Nanobody design against 2-iminobutanoate/2-iminopropanoate deaminase

The bacterial target: MVGWNNEVTFESDDFVDQVRRALQNIVTLLAEAGGRPEHLVRLVWYVTDREEYLRSQEALGRAYREVIGRHYPAMSVVEVKGLVEPGAKVEIEATAVIPDGDERPGREHRRGRREGGK

The starting nanobody, numbered sequentially along its chain: EVQLVESGGGQVETGGSLRLSCQASGSTSSIIVMAWFRQRPGKEREFVATIVISNGDTTYGSSVKGRFTISRDNAKSTVYLQMNSLKPEDTAVYYCYAVSRKGSSWGQGTQVTVSS

Predicted starting complex, target first:
Amino acid sequence: MVGWNNEVTFESDDFVDQVRRALQNIVTLLAEAGGRPEHLVRLVWYVTDREEYLRSQEALGRAYREVIGRHYPAMSVVEVKGLVEPGAKVEIEATAVIPDGDERPGREHRRGRREGGK
Amino acid sequence: EVQLVESGGGQVETGGSLRLSCQASGSTSSIIVMAWFRQRPGKEREFVATIVISNGDTTYGSSVKGRFTISRDNAKSTVYLQMNSLKPEDTAVYYCYAVSRKGSSWGQGTQVTVSS
Repeated sequence: MVGWNNEVTFESDDFVDQVRRALQNIVTLLAEAGGRPEHLVRLVWYVTDREEYLRSQEALGRAYREVIGRHYPAMSVVEVKGLVEPGAKVEIEATAVIPDGDERPGREHRRGRREGGK
Repeated sequence: EVQLVESGGGQVETGGSLRLSCQASGSTSSIIVMAWFRQRPGKEREFVATIVISNGDTTYGSSVKGRFTISRDNAKSTVYLQMNSLKPEDTAVYYCYAVSRKGSSWGQGTQVTVSS
């Protein structure tokens, strides 16, 4: 998954908007696997302009909290000379670990609590 | 913090259609993605479809693509699963799933039974 929609349009060249879209795509992939943001263990940010990233931190923080929430996995931010997609300012790679039990409705915590877990 | 209630399940003949609904309540403004999953008898739960609430982008599992359509009505905090050309192998409990910035929630499920 990439952090932009360059086959349709870049609706915005704005860096923060690209980050928001990348984070939304990550949540979509998590949802497909029955996961949630708390299952993220690592994010790697590839940015084309380190200074733009640094001066945007307040807005990035707001976008992050709006999409991911207050879960902060291990993160690295790496400046690269460019990204393959034209107009791209950011790409975010995500690694998640989803325990087998977390995606089951009415699972062991509820049943264990009612049956013997509490 | 988000509660999900599915409806619209029931019995239908092969080739028929059903429309499932999933209404969200609670902190619904925090929802980023909603999805449908299903669990067929004796099988693990499997992904059916997703929709991104803010922009409507959708994805589908390969076994339902072209037959099922996920959609949303943000004013009602509701997503739908239109199921057409139903087959006996679509018989399952269908679950709604929501991922928000504050966690995730499952519905209790609704039974869909497709008879020969």

All structures and outcomes described here are unverified computational predictions, not measurements.

1. V33M+Y97N is expected to be a far weaker binder than the starting design. Before the edits, the binder's Val33 in CDR1 rests against target helix residues Val27, Thr28 and Ala31. Its Tyr97 in CDR3 lies on target Ala31 and Gly34 and hydrogen-bonds to the backbone of Gly34 and Gly35. The variant has no reliable placement. Methionine may be too long, or asparagine too short, but the effects cannot be separated.

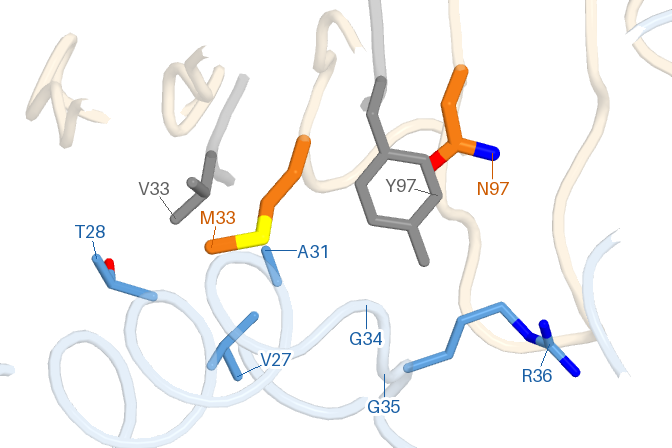
V33M+Y97N near target Val27, Thr28, Ala31, Gly34 and Gly35, with old side chains gray, new ones orange and target residues blue. Throughout, dashed lines are the polar contacts of just the one model drawn; the description keeps to bonds found in a majority of the models.

2. D57E+R101H ranks higher and becomes the incumbent, the design that subsequent edits build on. In CDR2, Glu57 keeps the salt bridge that aspartate made with target Arg21. In CDR3, Arg101 lay against target Glu66, whereas His101 also reaches Ile68 and Gly69. The compact ring may fit this helix end better, although either edit could account for the gain.

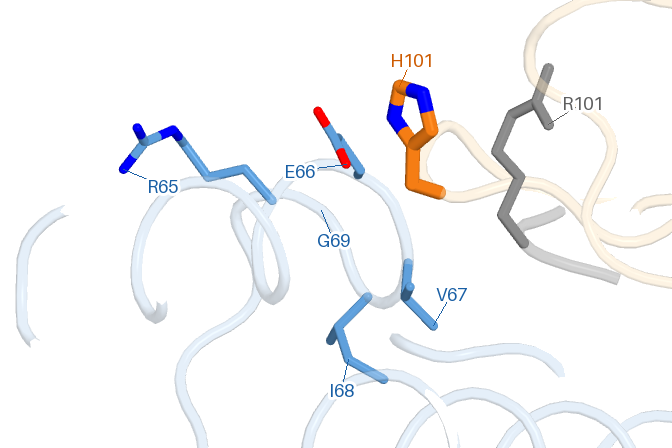
R101H beside target Glu66, Ile68 and Gly69.

3. For S54K+N55S+Y97F, the predicted effect is strongly negative, and no dependable complex emerges. In the incumbent's CDR2, Ser54 hydrogen-bonds to target Gln24, while Asn55 only grazes Arg21 and Gln24. Lysine brings positive charge toward target arginines, and phenylalanine lacks the hydroxyl with which the binder's Tyr97 presumably bonds to the target backbone. Both are plausible liabilities.

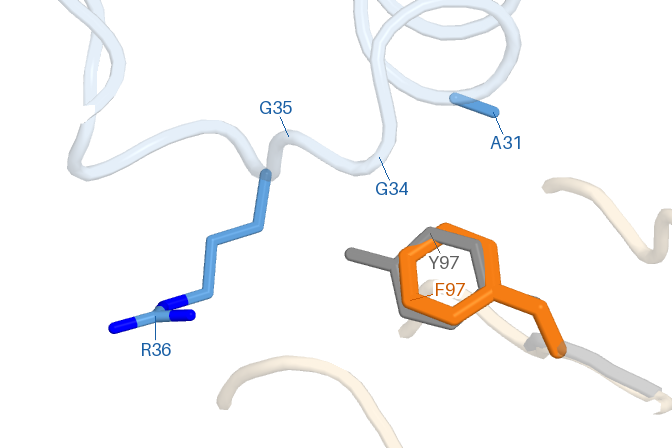
Y97F laid onto the earlier pose, with target Ala31, Gly34 and Gly35.

4. V33I+V99I ranks far lower, leaving the binding position uncertain. The binder's Val99 in CDR3 normally sits against target Val27, Ala31, Arg36 and Pro37, sharing part of that surface with Val33. Each edit adds just one carbon and stays hydrophobic, which suggests that at least one site has little spare room.

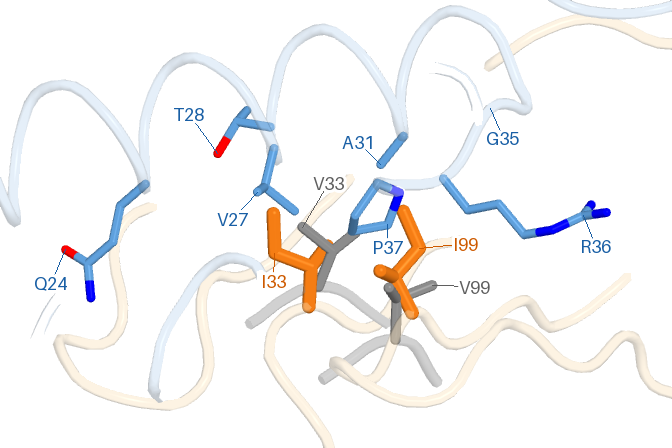
V33I+V99I among target Val27, Thr28, Ala31, Arg36 and Pro37.

5. V33Y+T50V+S100N is predicted to be severely damaging. The incumbent's Thr50 in CDR2 only brushes target Thr28, Ala31 and Glu32, and Ser100 in CDR3 hardly meets Pro37. With no trustworthy arrangement to inspect, the cause is open, but a bulky tyrosine replacing the binder's Val33 against the target helix is a reasonable suspect.

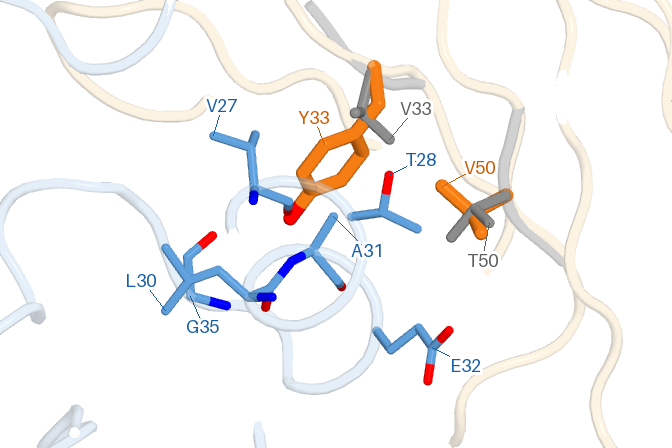
V33Y and T50V overlaid on the earlier pose, near target Val27, Thr28, Ala31 and Glu32.

6. E57Y+S104D is expected to hurt badly, and the model cannot place it with confidence. Tyrosine cannot form the salt bridge from binder Glu57 to target Arg21. The binder's Ser104 in CDR3 lies against target Arg36, where aspartate might seem a natural partner, but any such attraction fails to rescue this combination.

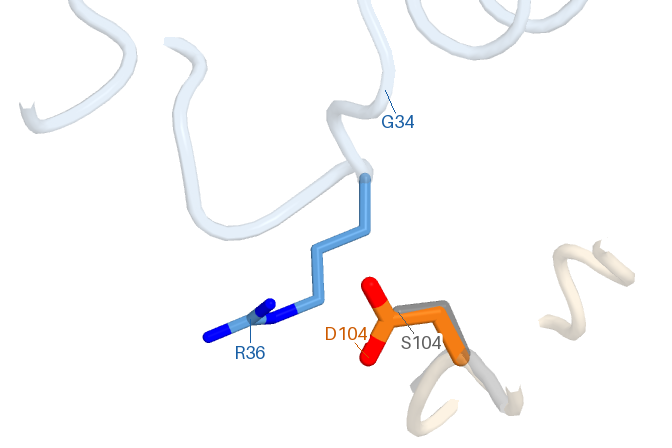
S104D on the earlier pose, beside target Gly34 and Arg36.

7. The predicted effect of S54D+Y97F is sharply negative, with no settled binding position. Aspartate could in principle still accept a hydrogen bond from target Gln24, the partner of binder Ser54. Phenylalanine again removes the Tyr97 hydroxyl. Its presence here and in variant 3 casts suspicion on that loss, though neither variant isolates it.

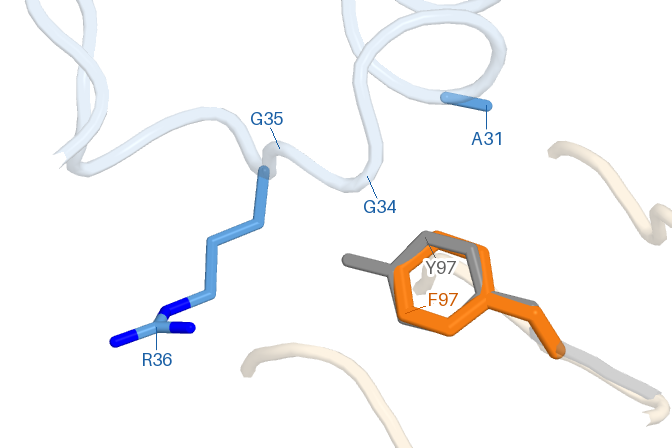
Y97F superimposed on the earlier pose, facing target Ala31, Gly34 and Gly35.

8. Y97Q alone ranks far below the incumbent and yields no convincing complex. Glutamine can donate hydrogen bonds, but it is shorter and more flexible than tyrosine and has no ring to lay over target Ala31 and Gly34. Polarity by itself appears insufficient at this binder position.

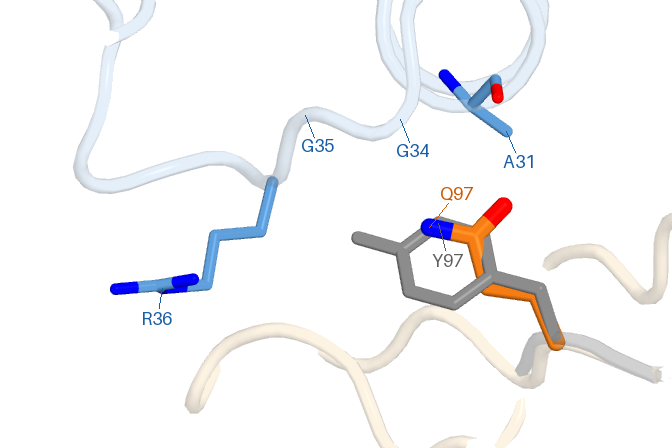
Y97Q set onto the earlier pose, with target Ala31, Gly34 and Gly35.

9. V33E is expected to be a much weaker binder, and its placement is unresolved. The binder's valine offers a small nonpolar surface to target Val27, Thr28 and Ala31. Glutamate is longer and would probably have to shed water there without a compensating positive charge. This edit alone shows how sensitive the position is in the model.

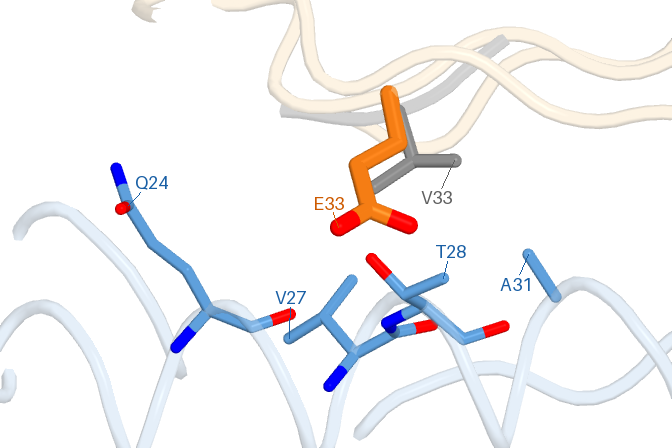
V33E laid onto the earlier pose, near target Val27, Thr28 and Ala31.

10. H101T is predicted to be advantageous and is carried forward. The binder's histidine touched target Glu66, Ile68 and Gly69; threonine keeps Ile68 and Gly69 but exchanges Glu66 for Val67. A short, branched side chain may let CDR3 settle closer to the nonpolar part of this helix end.

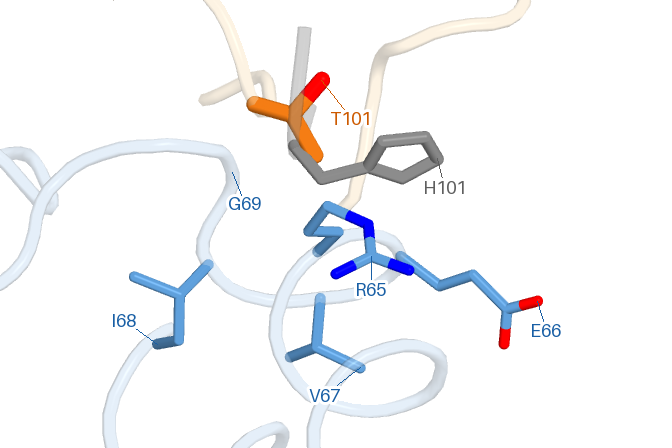
H101T next to target Glu66, Val67, Ile68 and Gly69.

11. S54E+E57D+T101P is expected to help and becomes the new incumbent. The binder's Ser54, by now only skimming target Gln24, gives way to a glutamate that hydrogen-bonds to Gln24 and forms a salt bridge with Arg20. Position 57 returns to aspartate and has no stable contact, so the bridge to target Arg21 appears dispensable here. Pro101 keeps target Val67, gives up Ile68 and Gly69, and adds a backbone hydrogen bond to His71. Elsewhere, binder Phe37 picks up target Ala31, and Thr50 settles against Thr28. Glutamate's reach and proline's rigidity could both contribute, but neither is tested alone.

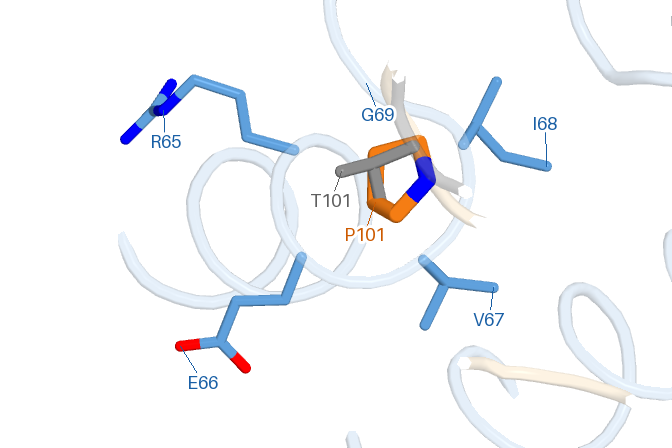
T101P with target residues Arg65 through Gly69.

12. E54T+N55T ranks lower than the incumbent. The binder's Thr54 preserves the hydrogen bond to target Gln24 but loses the salt bridge with Arg20, and Thr55 remains peripheral, as asparagine was. Binder Val52 also loses its contact with Gln24, while Trp106 gains one with target Glu103. The missing charge pair is a likely, though unisolated, cause.

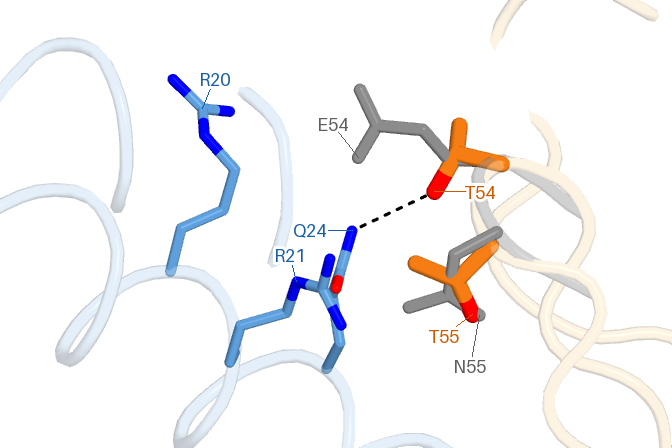
E54T+N55T beside target Arg20, Arg21 and Gln24.

13. For N55D, the predicted effect is negative. Both asparagine and aspartate make only glancing contact with target Gln24, so local contacts do not explain the result. The binder shifts, parting its Thr50 from target Thr28 and its Trp106 from target Arg104, although a like-charge approach between binder Arg45 and Arg104 also disappears. Extra negative charge in CDR2 is evidently no automatic benefit.

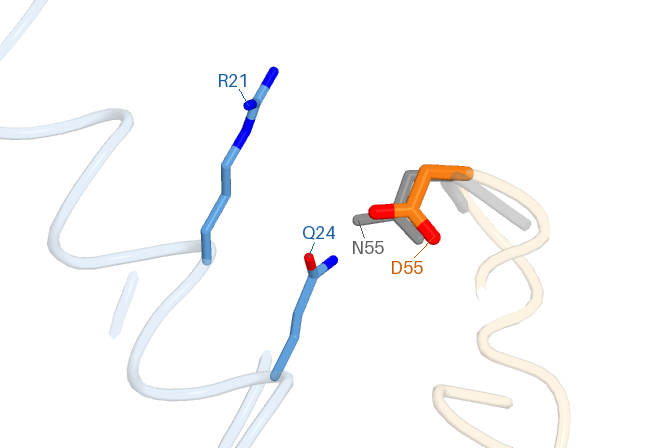
N55D near target Arg21 and Gln24.

14. T50Y+S100M is predicted to be highly damaging, and no credible docking remains. The incumbent's Thr50 now rests on target Thr28, where a tyrosine ring could crowd the helix. Methionine adds bulk where binder Ser100 scarcely reaches target Pro37. Either enlargement could be responsible.

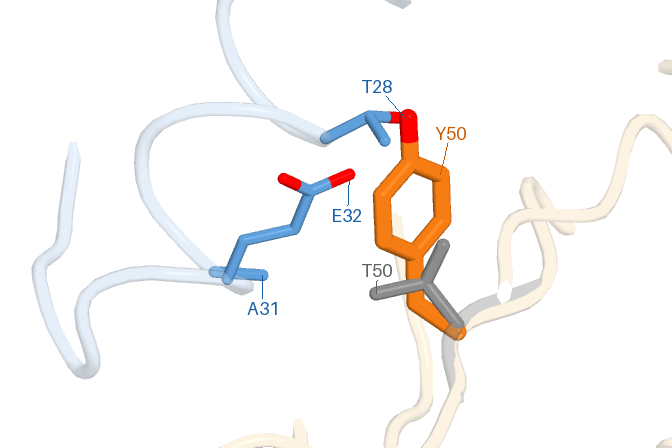
T50Y overlaid on the earlier pose, with target Thr28, Ala31 and Glu32.

15. E54K+P101R+K102E ranks much lower. The binder shifts, and its Lys54 puts a positive charge near target Arg20 in place of the salt bridge. Arg101 lies against target Arg65 and Glu66 and hydrogen-bonds to the Glu66 backbone, giving up proline's contacts with Val67 and His71. Binder Glu102 just brushes target Glu38, whereas lysine had no lasting partner. Repulsion at position 54 and the altered CDR3 contacts may both matter.

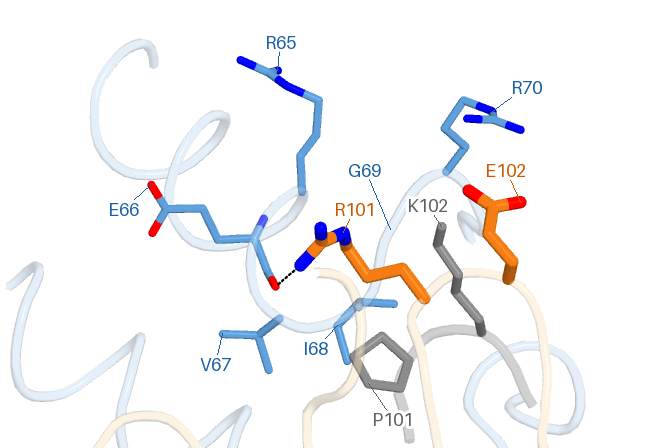
P101R+K102E near target residues Arg65 through Arg70.

16. I32E+V52I+E54W is expected to hurt greatly, with no clear position on the target. The binder's Ile32 in CDR1 spans target Val27 and Val67, a nonpolar patch poorly suited to glutamate. Isoleucine enlarges binder Val52 against target Gln24, and tryptophan cannot keep the salt bridge from position 54 to target Arg20. Their individual costs are unknown.

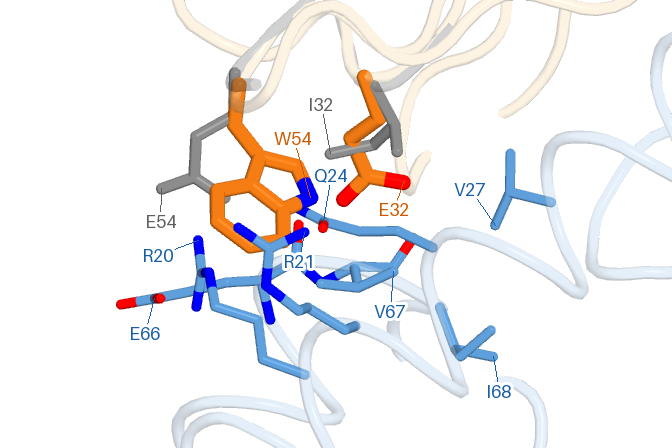
I32E and E54W on the earlier pose, with target Arg20, Gln24, Val27 and Val67.

17. Y97L is expected to be a far weaker binder and cannot be reliably positioned. Leucine supplies nonpolar surface that might cover target Ala31, but its side chain cannot hydrogen-bond to the backbone of Gly34 and Gly35. Together with Y97Q, this suggests that the site needs tyrosine's combination of a flat ring and a polar tip.

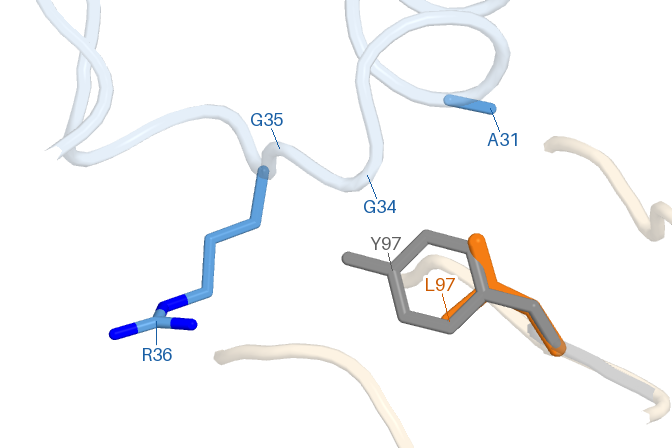
Y97L superimposed on the earlier pose, beside target Ala31, Gly34 and Gly35.

The best design overall is variant 11, which ranks far above the start and has a confidently predicted interface. Its net edits are S54E+R101P, since position 57 ends where it began.

Its sequence: EVQLVESGGGQVETGGSLRLSCQASGSTSSIIVMAWFRQRPGKEREFVATIVIENGDTTYGSSVKGRFTISRDNAKSTVYLQMNSLKPEDTAVYYCYAVSPKGSSWGQGTQVTVSS

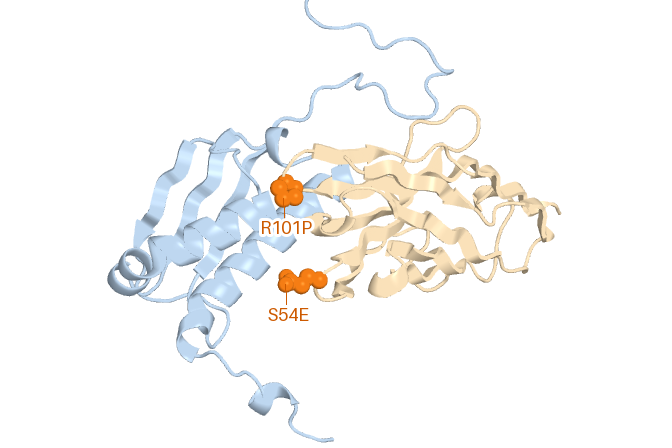
The final complex, with the target pale blue, the binder pale orange and side chains that differ from the start shown as orange spheres.

The predictions favor a binder that fits closely around target Val27, Thr28 and Ala31 and the loop that follows. The clearest preferences are Tyr97, bonded to the target's Gly34 and Gly35 backbone, and a small nonpolar Val33; every variant changing either ranks far lower. Binder Ile32, Thr50, Val52 and Val99 continue this compact surface and are sensible to retain, though they are changed only in combinations. Binder Phe37, Phe47 and Thr59 meet target Glu32, and Ser104 meets target Arg36, but none is tested alone.

The modelled gains come at the edges. The favored designs pair glutamate at binder position 54 with target Arg20 and Gln24, and place a compact residue, threonine or proline, at 101 against target Val67. Asparagine is preferred to aspartate at 55, and a salt bridge from 57 seems optional. The predictions argue against added bulk or charge on the central nonpolar patch, positive charge facing target Arg20, and replacing Tyr97 with a side chain that offers only its polarity or only its hydrophobicity.